A helical surface that mixes nonpolar side chains with charges of both signs poses a double problem: a partner must cover the nonpolar area while leaving each charge either paired or in water. The target, an archaeal PIN domain-containing protein, presents such a surface to a 93-residue minibinder. Nothing here is measured, and structures and binding effects alike are computational predictions.

Target sequence: MIVIDASAIAKYILKEEGWEHLEQYLAMGPVSVDHALLEVTNAVWKHFVLYEWVDKEIAEKMFRAIDLLPNVIPFERFQGYLKEAREIAVECRISVYDSLYISQARKYGTLLTSDKKQGKIAEGLGINVIFI

Starting binder: KDDDDDDDDDEEKRKRLSSAEFDFDLVMDLIRLVFIFLIAYKRNGKISDSVYPRMVARLLAVRREFIDNGAYTFEEVMDALEEILKELRKKAQ

Predicted structure:
């Protein structure tokens, strides 16, 4: 089973370059942690409020699309991964947020990410990584 | 008059992410995602052989109303997709 992290979900929602390549992996029925919804929502907020790359109407539609995601992607509670995630975060010197997905991917075997640094760390831990 | 008006990244990004173009791309992706989810449910035995064709027919109708007839707004498509997914979960084992 594939773990999809917030960077890849955000790529899909924000239509970042290469987002089309995500469709094949979304077809495989990926899983994530519920914290990803917060991270992707904040990414849309940044694009509207901080970067001003999208207008309010587009941002509202992106938020609406995020609301649909729990109906198609299983979001597991991050609390189940938190203990291992903090160990990974300390050891690998990465954020606890990124470590949630690495911990989940250790359970499921594969991480789908658009974050090259996170992906390389996951590979170093023996996780199969799909870079998108 | 510097970079603000002539080749403004904000204006270019707004044009690239215009509501109409964004709506079409996002809706088509979400319809496809729901199709993918239906196929996974059928393949895994979570819905019956009688439920699957009806859900596919509903999803195809939403796509037709959006693409061909222009009858659905973005919000109407999103509401229709959400209703399909809610019904799917009710009928799933």
């Amino acid at each position: 089973m594939i773990v999809i992290d917030a960077s890849a979900i955000a790529k899909y929602i924000l239509k970042e370059e290469g987002w089309e390549h995500l469709e094949q992996y979304l077809a495989m029925g990926p899983v994530s942690v519920d914290h990803a919804l917060l991270e992707v929502t904040n990414a849309v907020w940044k694009h509207f409020v901080l970067y001003e790359w999208v207008d309010k109407e587009i941002a509202e539609k992106m938020f609406r699309a995020i609301d649909l995601l729990p109906n198609v992607i299983p979001f597991e509670r991050f609390q189940g991964y938190l203990k291992e995630a903090r160990e990974i975060a300390v050891e690998c010197r990465i954020s606890v947020y990124d470590s949630l997905y690495i911990s989940q991917a250790r359970k499921y075997g594969t991480l789908l990410t658009s974050d090259k640094k996170q992906g390389k760390i996951a590979e170093g831990l023996g996780i199969n990584v799909i870079f998108i | 008059k510097d970079d603000d008006d002539d080749d403004d990244d904000d204006e270019e990004k707004r044009k690239r992410l215009s509501s109409a173009e964004f709506d079409f791309d996002l809706v088509m992706d979400l319809i496809r995602l729901v199709f993918i989810f239906l196929i996974a449910y059928k393949r895994n035995g979570k819905i019956s052989d009688s439920v699957y064709p009806r859900m596919v027919a509903r999803l195809l109708a939403v796509r037709r109303e959006f693409i061909d007839n222009g009858a659905y707004t973005f919000e109407e498509v999103m509401d229709a997709l959400e209703e399909i997914l809610k019904e799917l979960r009710k009928k799933a084992q």

The binder's first helix lies across the target's Tyr12, Lys15, Trp19 and Glu23 and reaches the target helix running from Ile58 to Val72. Its third helix follows that same stretch, meeting the target's Arg64, Leu68 and Asn71. Each trial edits the incumbent, the best design so far, and is compared with it.

The first trial, R89S, shortens a third-helix arginine that hydrogen-bonds to the target's Asn71. Versus the incumbent, the variant is predicted to be about an equally good binder. Ser89 makes no lasting contact, so this bond at the edge of the site seems to be worth little, perhaps because water can replace it. The starting design stays.

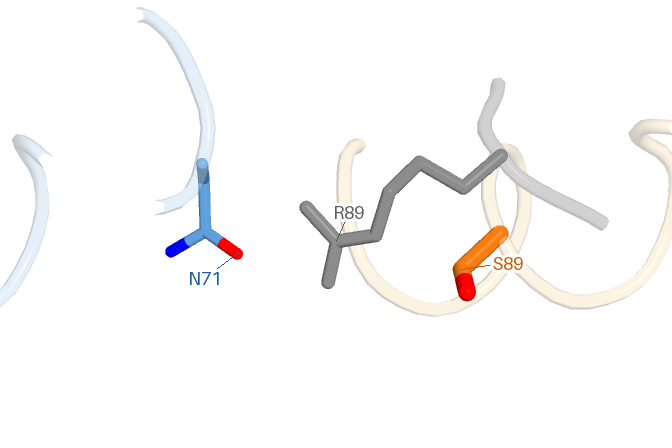
R89S beside the target's Asn71, with the old side chain in gray, the new one in orange and target residues in blue. In every panel, a dashed line is a polar contact in that particular model; the text counts only contacts that most of the models share.

D25N+L30F alters two first-helix residues: Asp25, which grazes the target's Lys15, and Leu30, which rests on its Leu68. The modelled grip neither tightens nor loosens. Asn25 has no stable partner, while Phe30 covers the target's Ala65 as well as Leu68. Neighboring contacts are both gained and lost, which may cancel any benefit of the larger ring. Neither edit is kept.

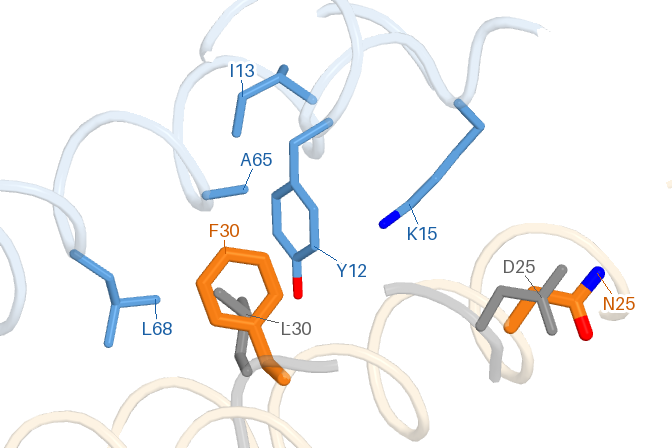
L30F and D25N, with the target's Tyr12, Ile13, Lys15, Ala65 and Leu68.

D25K+I36W reverses the charge of the binder's Asp25, near the target's Lys15, and enlarges Ile36, which lies against the target's Ala27. Predicted affinity rises, and the variant becomes the incumbent. Lys25 brushes the target's Lys15 and Trp19, and Trp36 stays on Ala27. The pose shifts, bringing the binder's Leu26 against the target's Lys61 and letting its Arg89 hydrogen-bond to the backbone of Asn71. Better seating may explain the gain, but it cannot be assigned to either edit alone.

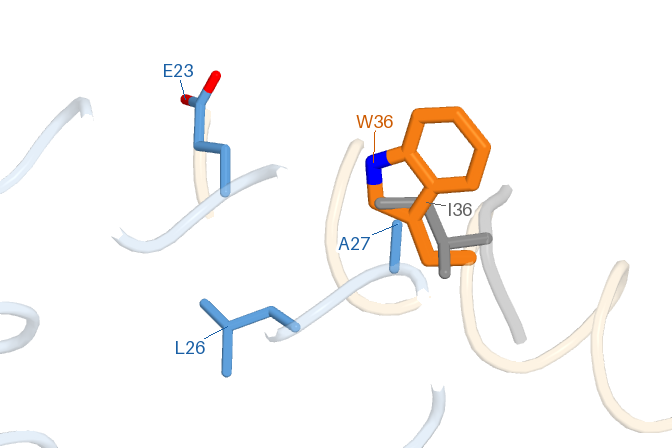
I36W, with the target's Glu23, Leu26 and Ala27.

I47V+M78V trims the binder's Ile47, a loop residue with no lasting target contact, and Met78, which lies across the target's Arg64 and Leu68 from the third helix. The computed consequence is impaired binding. Val47 remains out of contact, Val78 reaches only Arg64, and the binder's Arg89 loses its backbone hydrogen bond. A short, branched side chain plausibly leaves Leu68 less well covered, although an indirect effect of the loop edit cannot be excluded. Both edits are dropped.

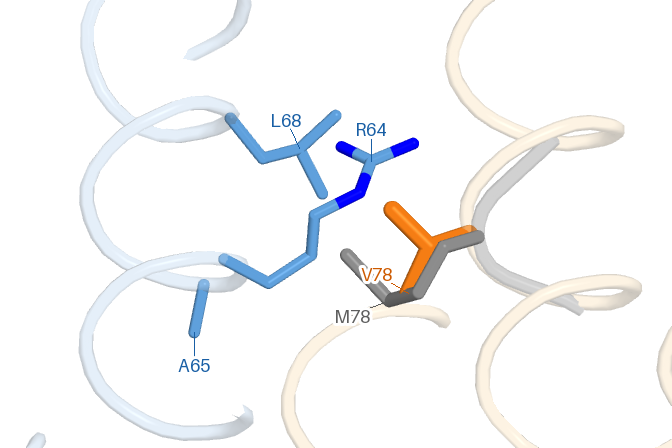
M78V, with the target's Arg64, Ala65 and Leu68.

In E82I+R89Y, the binder gives up Glu82, which forms a salt bridge with the target's Arg64, and Arg89, which touches Asn71 and bonds to its backbone. The variant is predicted to bind far less strongly than the incumbent and is discarded. Tyr89 preserves the backbone bond, but Ile82 only skims Arg64 and Leu68. Losing a charge pair without gaining close packing is a plausible cost, especially as position 89 has already tolerated serine, but the two edits are not separated.

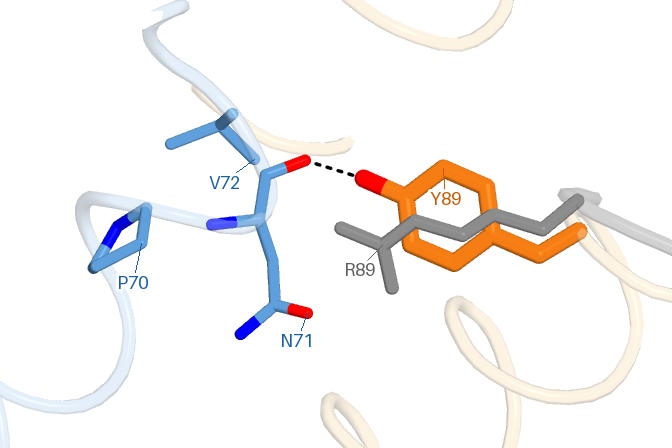
R89Y, with the target's Pro70, Asn71 and Val72.

D29S replaces a first-helix aspartate in crowded surroundings. It lies against the target's Tyr12 and Trp19, makes a backbone hydrogen bond with Tyr12 and pairs with Lys15, while sitting close to the like-charged Glu23. With this edit, predicted binding goes up sharply, and the variant becomes the incumbent. Ser29 keeps the aromatic contacts and the backbone bond, and now hydrogen-bonds to Lys15. The binder's Lys25 also settles onto Trp19, and its Leu26 onto Lys15. A small hydroxyl probably satisfies the lysine without repelling Glu23 or paying to strip water from a carboxylate.

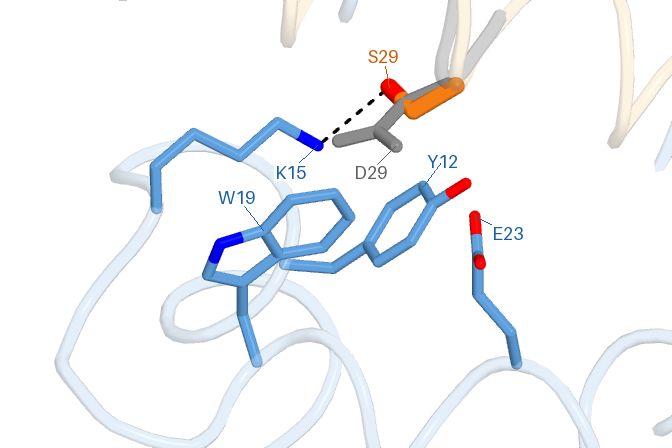
D29S, with the target's Tyr12, Lys15, Trp19 and Glu23.

S19R lengthens a first-helix serine that only just reaches the target's Ile58. Versus the incumbent, the variant is expected to bind about equally well. Arg19 forms salt bridges with the target's Asp55 and Glu57 and lies along Glu57 and Ile58. Such peripheral pairs may only repay the cost of ordering a flexible side chain and displacing water. Serine stays.

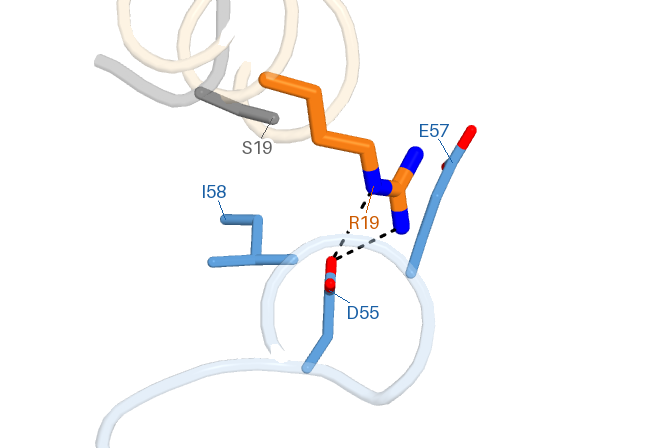
S19R, with the target's Asp55, Glu57 and Ile58.

F74P removes a third-helix ring that rests on the target's Lys61 and Arg64. The predicted grip is essentially unchanged. Pro74 touches only Lys61. The binder's Met78 gains contact with Lys61 and its Glu82 with Leu68, while its Leu30 and Leu85 leave Leu68. The ring appears dispensable, perhaps because the neighbors readjust, but the edit is not adopted.

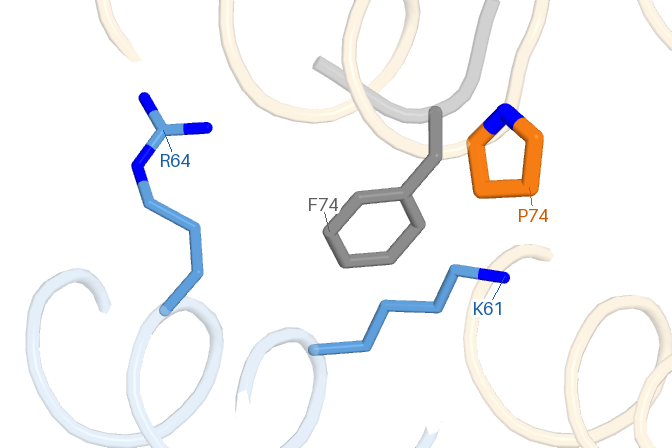
F74P, with the target's Lys61 and Arg64.

S29Y+L85V enlarges the binder's Ser29, nestled among the target's Tyr12, Lys15 and Trp19, and shortens Leu85, which contacts the target's Leu68, Asn71 and Val72. Predicted affinity falls steeply, and the pair is rejected. The variant has no reliable modelled placement, so its contacts cannot be read. Tyrosine may be too bulky for the space serine fills, valine may fall short of the nonpolar patch, or both.

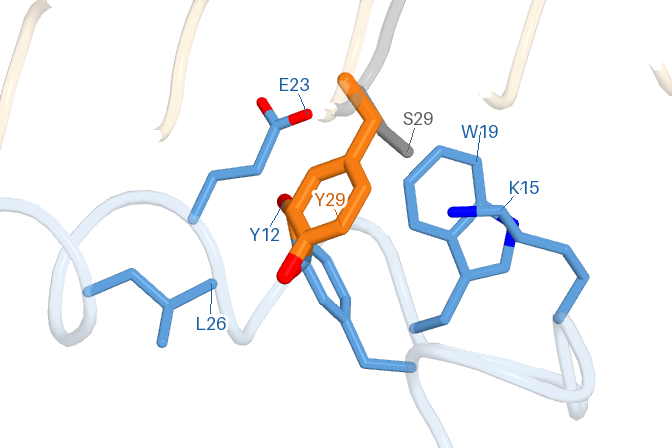
S29Y, with the target's Tyr12, Lys15, Trp19, Glu23 and Leu26.

F35G+F37Y changes two first-helix phenylalanines: Phe35 has no lasting target contact, and Phe37 leans on the target's Val72. No net effect on binding is computed. Gly35 likewise makes no contact, and Tyr37 still meets Val72, suggesting that the ring does the same job with an added hydroxyl. The incumbent stands.

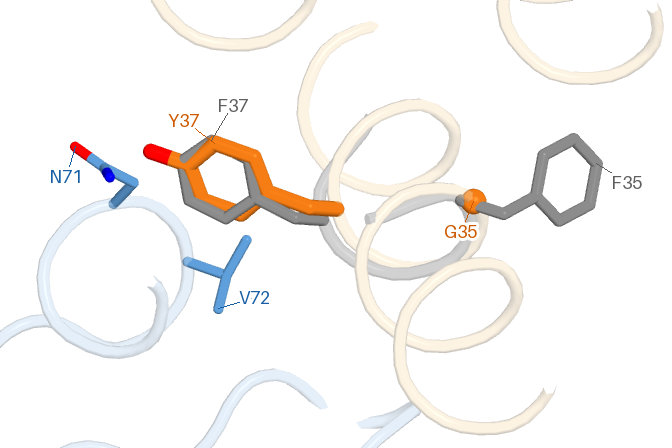
F37Y and F35G, with the target's Asn71 and Val72.

R32G+F37Q removes the binder's Arg32, salt-bridged to the target's Glu23, and exchanges the Phe37 ring on Val72 for an amide. The variant is predicted to bind less strongly than the incumbent and is not kept. Gly32 loses touch with the target, while Gln37 still reaches Val72. Small gains elsewhere, including a further hydrogen bond from the binder's Ser29 to Tyr12, do not compensate. Glycine may loosen the helix and glutamine may be a poorer cover for valine, but their shares are unknown.

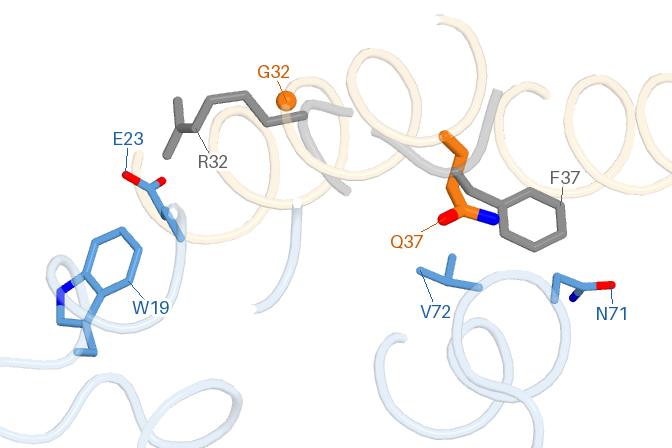
F37Q and R32G, with the target's Trp19, Glu23, Asn71 and Val72.

L26N+F74L edits the binder's Leu26, set among the target's Lys15, Lys61 and Ala65, together with Phe74, on Lys61 and Arg64. Modelled binding goes down sharply, and the incumbent remains. Asn26 makes only glancing contact with the leucine's partners, and Leu74 keeps just Lys61. Because proline at 74 shows the same contact loss without penalty, suspicion falls on position 26, where a short amide would poorly match alanine and the hydrocarbon stems of lysines. Neither substitution is tested alone, however.

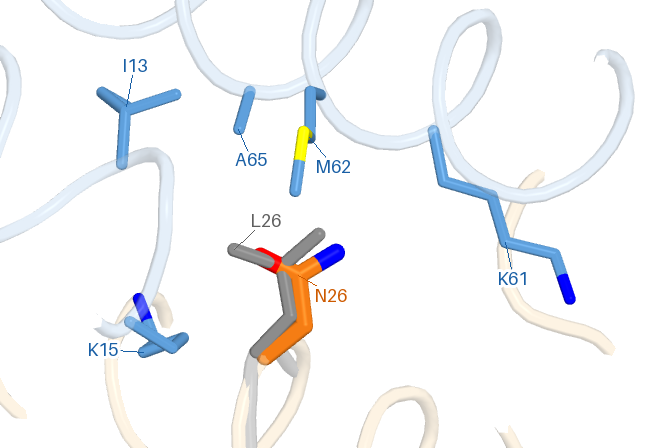
L26N, with the target's Ile13, Lys15, Lys61, Met62 and Ala65.

R32K exchanges the binder's arginine opposite the target's Glu23 for another cation. Versus the incumbent, the variant is probably an equally good binder by prediction. Lys32 maintains the salt bridge, so arginine's particular shape seems unnecessary. The edit is not carried forward.

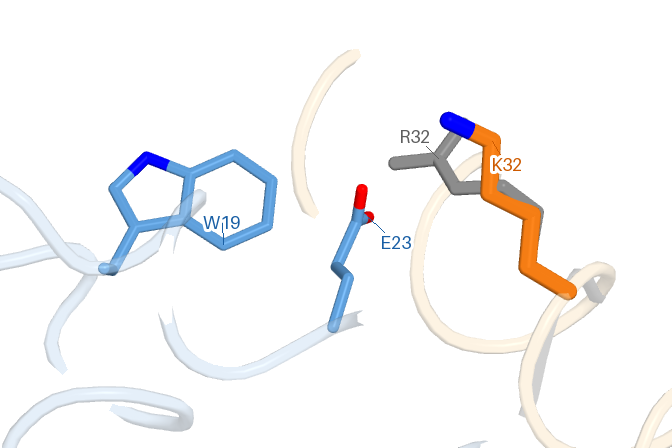
R32K, with the target's Trp19 and Glu23.

R32L puts a nonpolar side chain in place of the same Glu23-paired arginine. The computed grip neither tightens nor loosens, and arginine is retained. Leu32 lies against Glu23, while the binder's Leu33 and Ser29 add contacts with the target's Tyr12. Packing can apparently stand in for the charge pair, so the lost salt bridge alone is unlikely to explain the earlier result with R32G+F37Q.

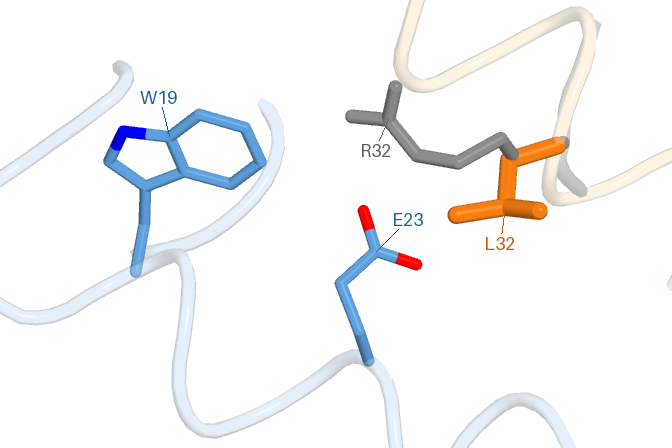
R32L, with the target's Trp19 and Glu23.

R89K revisits the binder's arginine that touches and hydrogen-bonds to the target's Asn71. Predicted affinity holds steady, and the incumbent is unchanged. Lys89 merely brushes Asn71, which supports the inference from serine that this bond contributes little.

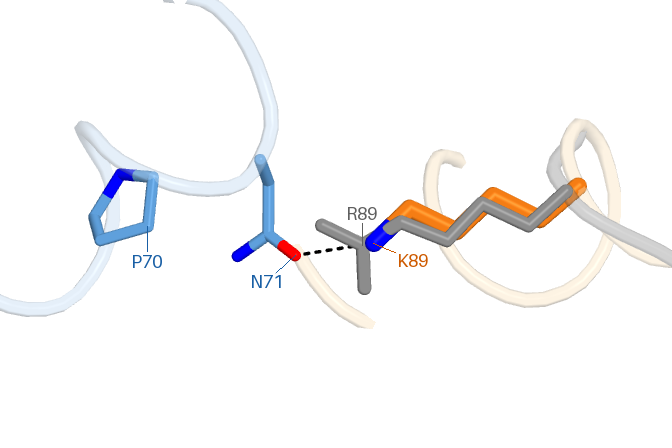
R89K, with the target's Pro70, Asn71 and Val72.

D23Q neutralizes a first-helix aspartate that lies against the target's Lys61 and pairs with it, close to the like-charged Glu57. The modelled result is no net effect on binding. Gln23 keeps the contact with Lys61 and hydrogen-bonds to it, with minor rearrangements nearby. Lost attraction and relieved repulsion may roughly balance. Aspartate stays.

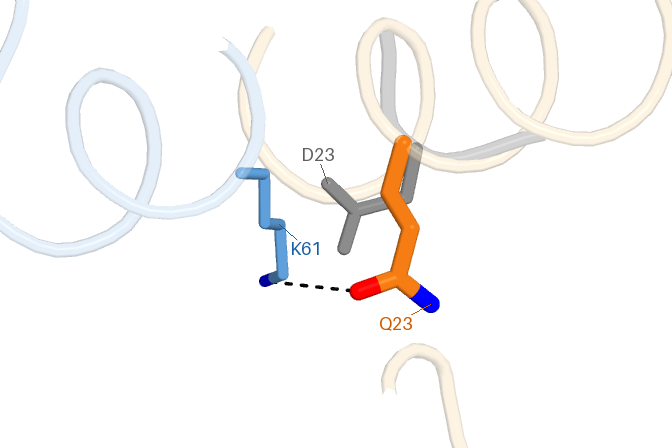
D23Q, with the target's Lys61.

R32A+L33K shortens the binder's Arg32, paired with the target's Glu23, and puts a charge in place of Leu33, which sits on the target's Val72. The variant is predicted to bind far less strongly than the incumbent and is discarded. It yields no trustworthy binding arrangement. Since position 32 can do without its charge, lysine on a nonpolar patch is a plausible cause, but the effect of alanine is not isolated.

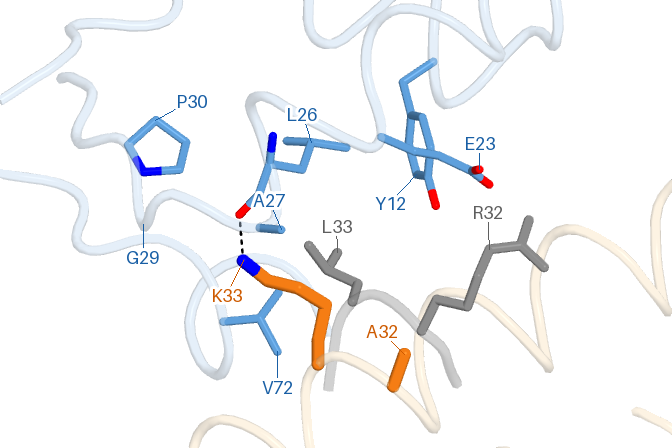
L33K and R32A, with target residues including Tyr12, Glu23, Leu26, Ala27 and Val72.

D23A cuts the binder's Asp23, paired with the target's Lys61 and near Glu57, back to a methyl group. With this edit, predicted binding stays flat, and the incumbent holds. Ala23 still touches Lys61 without any polar bond, suggesting that neither charge nor hydrogen bonding matters much here.

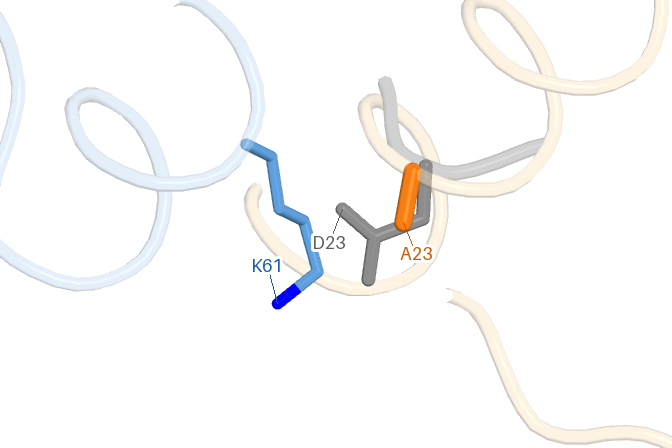
D23A, with the target's Lys61.

The best design overall carries D25K+I36W+D29S. It is predicted to bind far better than the starting design, and its interface is modelled with confidence.

Final binder: KDDDDDDDDDEEKRKRLSSAEFDFKLVMSLIRLVFWFLIAYKRNGKISDSVYPRMVARLLAVRREFIDNGAYTFEEVMDALEEILKELRKKAQ

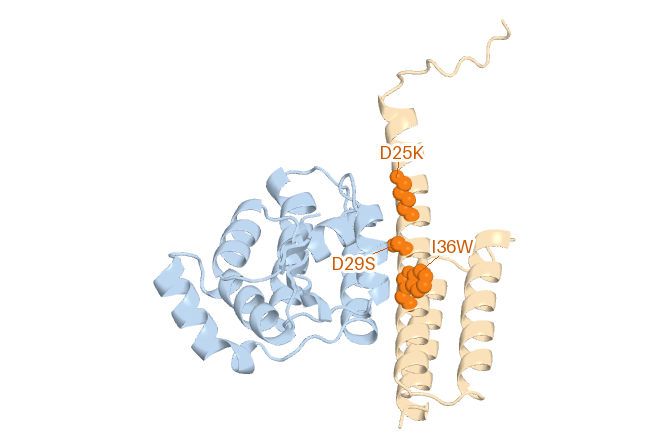
The final complex, with the target in pale blue, the binder in pale orange and the side chains that differ from the start as orange spheres.

The predictions favor, most clearly, a small, uncharged hydrogen-bonding side chain at binder position 29, where the target's Tyr12, Lys15, Trp19 and Glu23 converge. They also favor Lys25 and Trp36 as a pair. On the less direct evidence of paired edits, they favor keeping the binder's nonpolar Leu26, Leu33, Met78 and Leu85 over the target's Ala65, Leu68 and Val72, a ring at 37, and Glu82 opposite the target's Arg64.

Binder positions 19, 23, 74 and 89 tolerate the single edits tried, and 32 accepts lysine or leucine, so adding or preserving a polar bond there brings little predicted benefit. The predictions argue against an acid at 29 and, more tentatively, against bulk at 29, glycine at 32, a nonpolar residue at 82, and shorter, polar or charged replacements for the side chains that cover the target's nonpolar strip.